# Redesigning a minibinder for an EVE domain-containing protein

The target was an EVE domain-containing protein from Actinomycetes.

Target sequence: MGCGEAPAREEAVAPERAWLGVVSADHARRASRYGWIQLNHGDRRNLVRLRRGDGFVFYSPTEHRGGREKLRAFTALGTVADDEPRLADEVVDMGERGTLRPWRRTVDFLPVHAVALHAVTHELLLTRDRNWGYQLRFGLVPLAVADFEVLRGAMER

Starting binder: GMTKEQFERSVDYLAEVLKGDKKGIRLFKKAKKFAEKNDEEGAKKTFIKLFVYFDKHIEIDDLEEYTEEEYEELFKDLDLKDFIKIILKKLE

Computed backbone of the complex, before any changes:
């Protein structure tokens, strides 16, 4: 009565829903380092749409906020790990918006690398519509689970 | 054409970015005046200028700013009177 099998690898559970958040790449790196997301200059409105277990991916049109250097890459990916938005413990200088405590969600980010949009654009449902880029200005976009899985596969390589 | 979800998100977007933006508010009111006179083309053209203005002044840049032609296609079946009315309610 031995234990002769190698330990089974833990398989990731596919989420039932997924989302795309739009931030600069430097923002995505900070967020993934600390395990949170912040959208729309610290606003709560989009964050209430997220549920624990939702897949989440950052898309970064630029390297730096307000910068002109184009990137157009998926830059971080994970799973929403809390039940509700919470105010940050810190007060943050939001520039012209003044100082405030931003709203955040906790996300368990995977160890992934950035993937250029052009490398996966033909595999994504997201990019099939001619108007797909219009909705990026909203900061949070519903994402098909199939697209999330394509992105996870590409970004984990 | 704009989907129903895009319509609803666009209302929220404009209501937010118009707050405290004097030039944006001026363009929005101009589009409203054209719509009130049943000048659909004037309203649409002015409304497109409003979106182009915000594309250049919102820090979500390099999303490949939409051209006037792309906005024309996006808005082609949009009831501008209804859209403007709903945005006004959000601005209250």

Every structure and binding outcome here was predicted from a modeled interface, and none was measured.

1. Making F51T/D55Y/I60D in the starting binder lowered predicted binding. Binder F51 had rested on target Y134, while binder D55 had formed a salt bridge with target R137 and binder I60 had leaned on the same arginine. The variant could not be placed reliably, so its contacts were unknown. Losing the charge pair was a plausible cost, though the three mutations could not be separated.

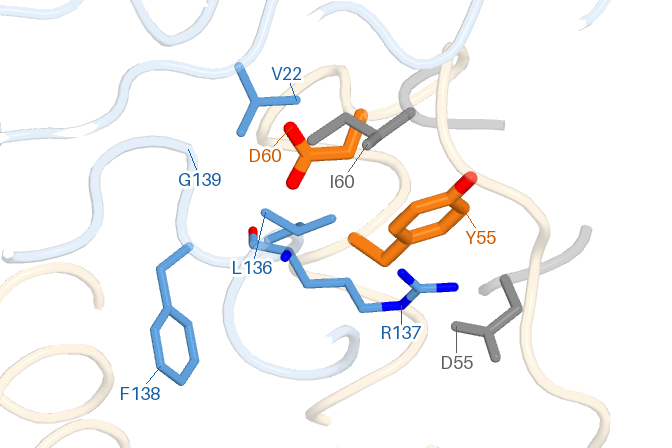
I60D and D55Y near target L136, R137 and F138, with old side chains in gray, new ones in orange and target residues in blue. Only one of the repeated predictions is pictured each time, with dashes for its possible hydrogen bonds; the text goes by what most predictions agree on, which may be fewer bonds.

2. The D61V/D62F variant's modeled grip was looser than the incumbent's. These binder loop aspartates had made only glancing contacts, D61 with target G66 and D62 with target P61 and T62. No dependable arrangement emerged with the hydrophobic replacements. Such light contacts explained little, although removing two negative charges may have mattered beside an arginine-rich surface.

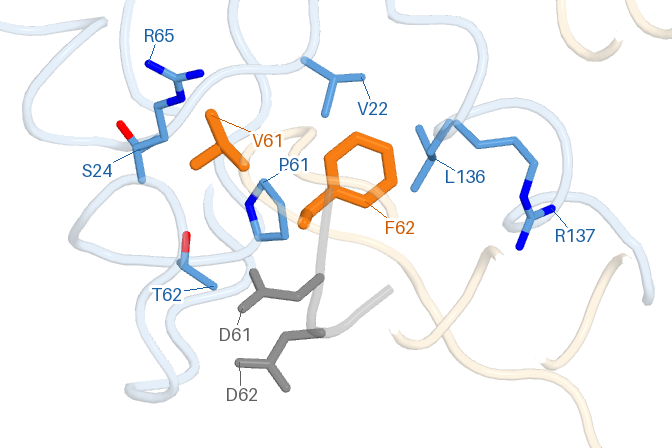
D62F and D61V laid onto the earlier design's pose, near target S24, P61 and T62.

3. Under F51L/E70Q, predicted affinity went up, and this variant became the incumbent. In binder helix 3, leucine gave up the phenylalanine's contact with target Y134. In helix 4, Q70 grazed target N131, where the glutamate had lacked a steady partner. Elsewhere, binder R9 gained packing against target R49 and binder E64 gained a backbone hydrogen bond to target R137, while binder M2 and Q6 left target Y134. The benefit may have come from this wider resettling, since the mutated residues themselves touched so little.

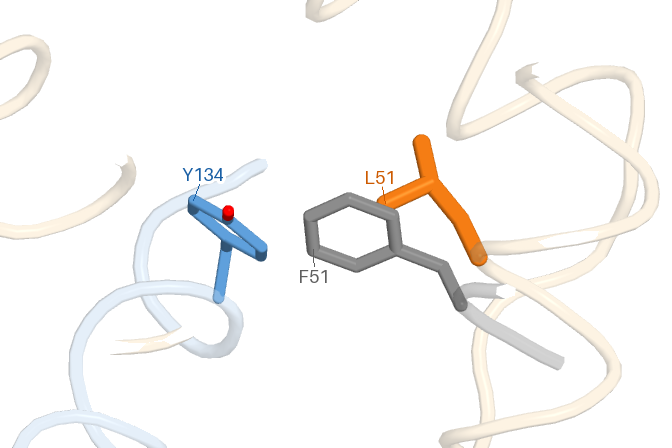
F51L beside target Y134.

4. Computed binding after R9F/Y13M deteriorated. In helix 1, binder R9 had hydrogen-bonded to target N46 and the backbone of target L140, and had lain against target R49 and F138. Binder Y13 had covered target R137 and F138. The variant had no convincing placement. Phenylalanine would remove the positive charge near target R49 but could not supply arginine's hydrogen bonds, and methionine may have been a poor substitute for the tyrosine ring.

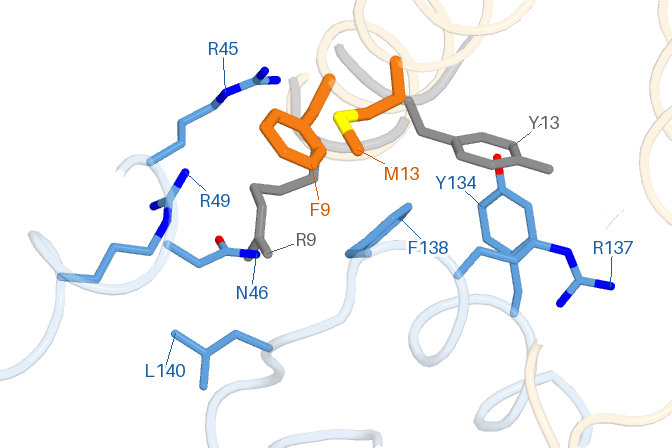
R9F and Y13M laid onto the earlier design's pose, near target N46, R49, R137 and F138.

5. Next came Y66R/E73Y, and predicted affinity worsened sharply. Binder loop residue Y66 had nestled against target G133 and Y134, hydrogen-bonding to their backbone and that of target N131. Binder E73, in helix 4, had only brushed target N131. The variant's position was uncertain, but Y66R looked the likelier cause because it replaced a well-connected ring with a positive charge near target R137.

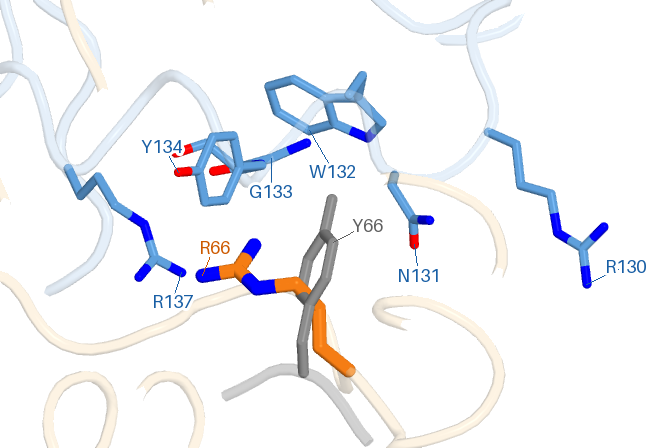
Y66R among target N131, G133, Y134 and R137.

6. The modeled interface after Q6S/R9E/E59Q was plausibly far less stable. Binder Q6 in helix 1 had contacted target Q135, and binder loop residue E59 had formed a salt bridge with target R97. A glutamate at binder position 9 might have seemed a natural partner for target R49, yet no trustworthy complex emerged. Arginine's hydrogen bonds and packing may have outweighed its repulsion, although the other two mutations also put contacts at risk.

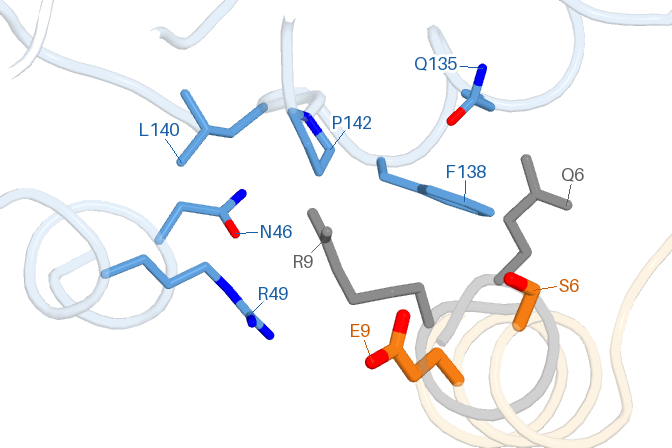
R9E and Q6S laid onto the earlier design's pose, near target N46, R49, Q135 and F138.

7. Making Q6S/Q70Y sent predicted binding steeply down. Binder Q6 had lain against target Q135, and binder Q70 had just reached target N131. The variant could not be positioned with confidence. Serine may have been too small and polar to pack at position 6, but a penalty from the bulky tyrosine was also possible.

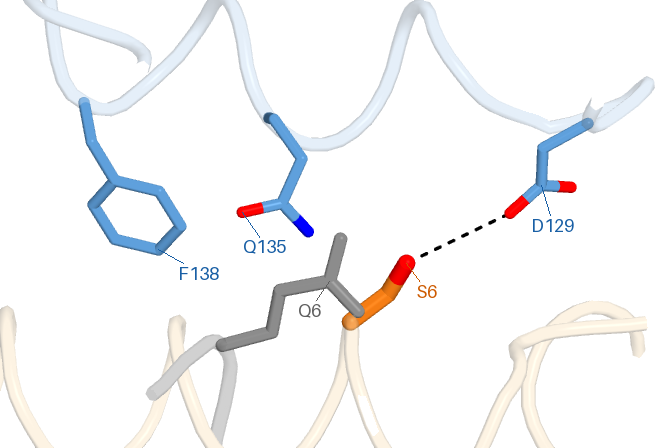
Q6S near target D129, Q135 and F138.

8. The Q6V/I60E variant's predicted grip was tighter than before, making it the incumbent. Where glutamine had contacted only target Q135, binder V6 fitted against target Y134, Q135 and F138. In the binder loop, I60 no longer had a consistent partner, whereas E60 lay against target H41 and hydrogen-bonded to it. Binder E5 also gained a salt bridge with target R49, while binder Y66 lost its bond to the target N131 backbone. Either mutation could have helped, since a compact hydrophobic group suits aromatic neighbors and a carboxylate can accept a hydrogen bond from histidine.

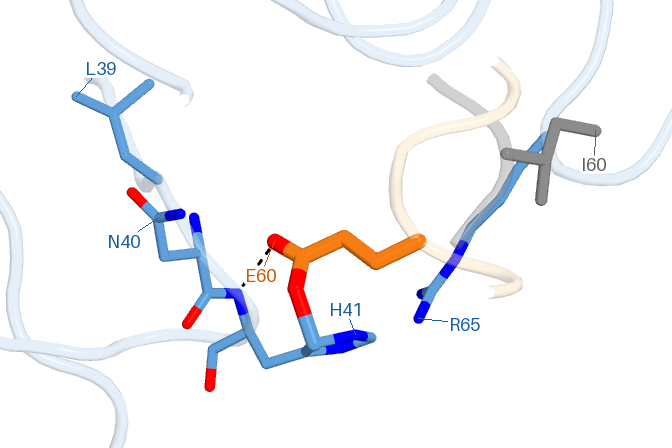
I60E near target N40, H41 and R65, with the old binder laid onto the new pose.

9. Expected binding after R9H/L63E deteriorated greatly. Binder R9 had spanned target N46, R49, F138 and L140, and binder loop residue L63 had rested on target L136 and R137. No reliable placement was found. Histidine probably lacked arginine's reach, and glutamate may have disrupted the leucine's packing. Arginine has a nonpolar stem as well as a charged tip, so its best neighbor is not always an acid.

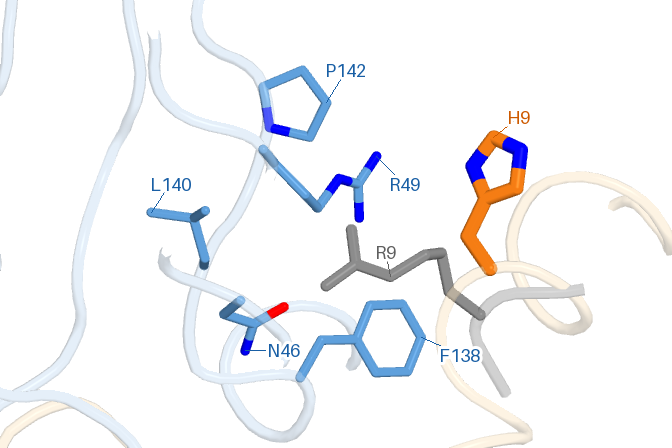
R9H laid onto the earlier design's pose, near target N46, R49, F138 and L140.

10. Next came E5L/E16R, and computed affinity worsened. Both glutamates in binder helix 1 had formed salt bridges, E5 with target R49 and E16 with target R45. Binder L5 found no lasting contact, and binder R16 lay against target R45, bringing two positive charges together. Binder V6 also lost target F138. Trading two attractive pairs for a repulsive one probably accounted for the decline.

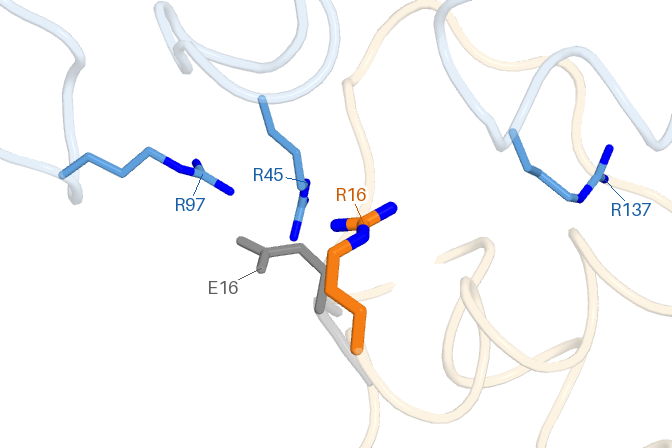
E16R near target R45, R97 and R137.

11. The predicted interface after S10T/E60L was plausibly much less stable. In binder helix 1, T10 kept serine's hydrogen bond to target Y134 but not its packing. Binder L60 exchanged the contacts with target H41 for packing against target V23, S24 and P61. The binder shifted, losing the E5 and E16 salt bridges and the contact between V6 and target F138. The new local packing apparently did not repay those wider losses.

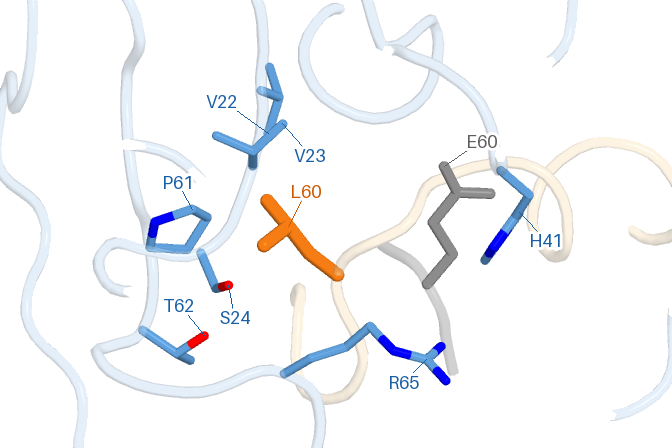
E60L among target V23, S24, H41 and P61.

12. Making V6E/L63E drove modeled binding far down. Binder V6 had sat against target Y134, Q135 and F138, and binder L63 against target L136 and R137. The variant had no dependable binding geometry. Both mutations put charges at nonpolar contacts, where stripping water from a carboxylate was likely costly. L63E had now appeared in two large declines, though in neither case alone.

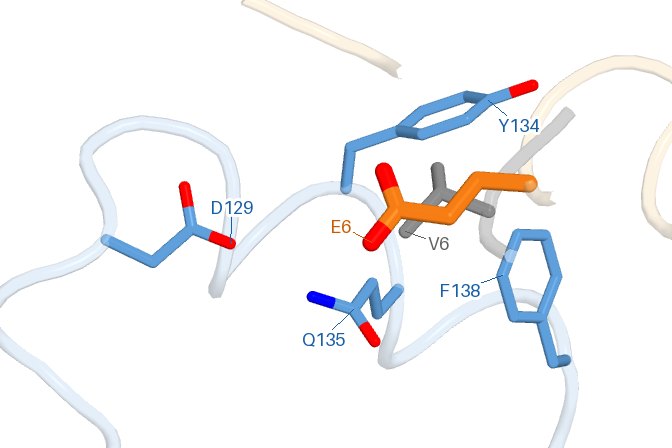
V6E laid onto the earlier design's pose, near target Y134, Q135 and F138.

13. The V6Y/E73D variant's computed grip was far looser than the incumbent's. Binder E73 had only skimmed target R130, so shortening it seemed the milder change. Tyrosine may have been too large for the space that binder V6 occupied beside target Y134, Q135 and F138. Without a reliable placement, that crowding remained an inference.

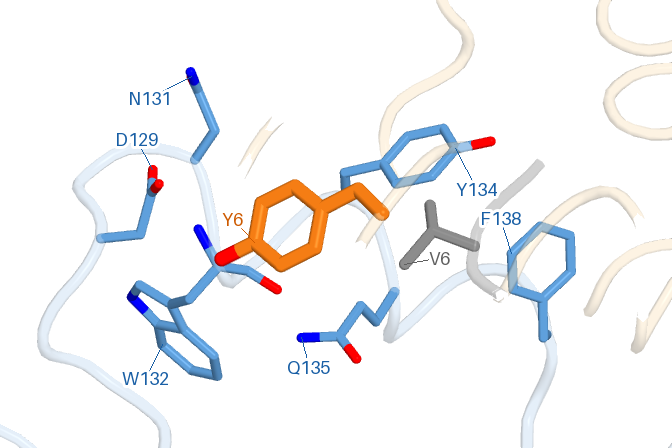
V6Y near target W132, Y134, Q135 and F138.

14. Under E16D/Y66D, predicted affinity went down. Binder D16 preserved the salt bridge with target R45. Binder D66 formed a new one with target R137, but gave up the tyrosine's packing against target G133 and Y134 and its hydrogen bond to the Y134 backbone. Binder E60 also lost target H41, and binder E64 lost its backbone hydrogen bond to target R137. An added charge pair seemed a poor exchange for the ring.

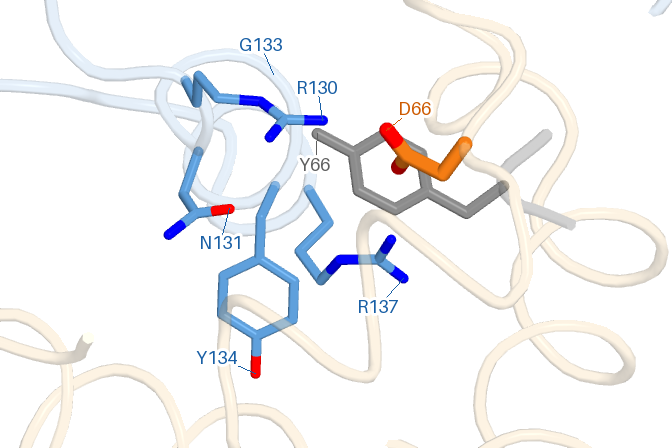
Y66D among target G133, Y134 and R137.

15. Predicted binding after E16D/L51M/L74V improved, and all three mutations were kept. Binder D16 again paired with target R45, which pointed to Y66D as the trouble in the previous variant. Binder M51 lightly touched target Y134, where leucine had made no steady contact. In helix 4, binder V74 kept the leucine's contact with target Y134 but released target N131. Binder D62 gained packing against target S24 and P61 and a hydrogen bond to the S24 backbone, while binder S10, E60 and L63 lost packing against target Y134, H41 and L136, respectively. These mixed changes did not single out a cause.

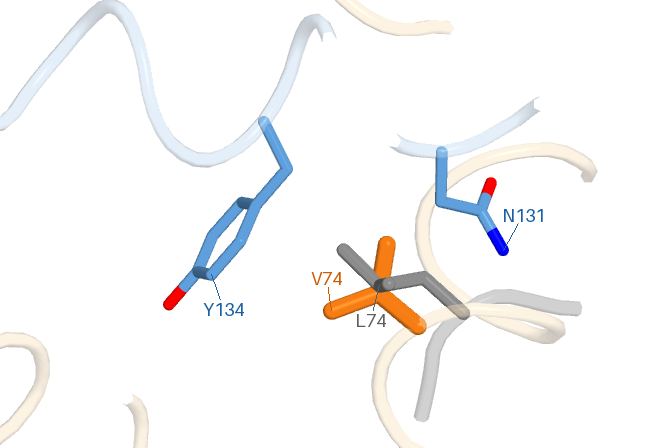
L74V beside target N131 and Y134.

Variant 15 was the best design overall, carrying Q6V/E16D/F51M/I60E/E70Q/L74V relative to the start, and it was predicted to bind far better than the starting binder.

Final binder: GMTKEVFERSVDYLADVLKGDKKGIRLFKKAKKFAEKNDEEGAKKTFIKLMVYFDKHIEEDDLEEYTEEQYEEVFKDLDLKDFIKIILKKLE

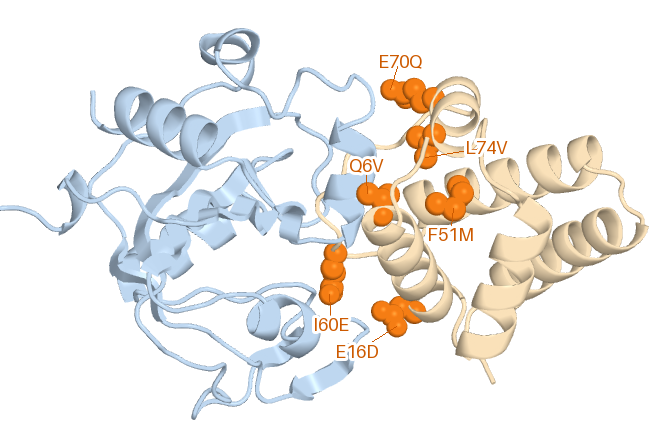
The whole final complex, with the target in pale blue, the binder in pale orange and side chains that differ from the start as orange spheres.

The predictions favored a binder that surrounded target Y134, R137 and F138. That meant a compact hydrophobic residue at binder position 6, leucine at 63, tyrosines at 13, 66 and 71, and nonpolar residues at 74 and 75. Binder S10 added a hydrogen bond to target Y134, and binder R9 reached target N46 and L140. Every variant that replaced this arginine fared worse, despite its closeness to target R49.

Around that center, the predictions favored acidic binder residues facing target arginines: D16 with R45, D55 with R137, E64 with R72 and E73 with R130. Either acid kept the bridge at position 16. The binder's acidic loop also supplied hydrogen bonds in the final model, from D61 to target H41 and from D62 to target S24, T62 and G66.

The changes to avoid, by these predictions, were serine, glutamate or tyrosine at binder position 6, a positive charge at 16, charges at 63 or 66, and hydrophobic replacements for the loop acids at 60 to 62. Because every variant combined mutations, each of these preferences remained an inference.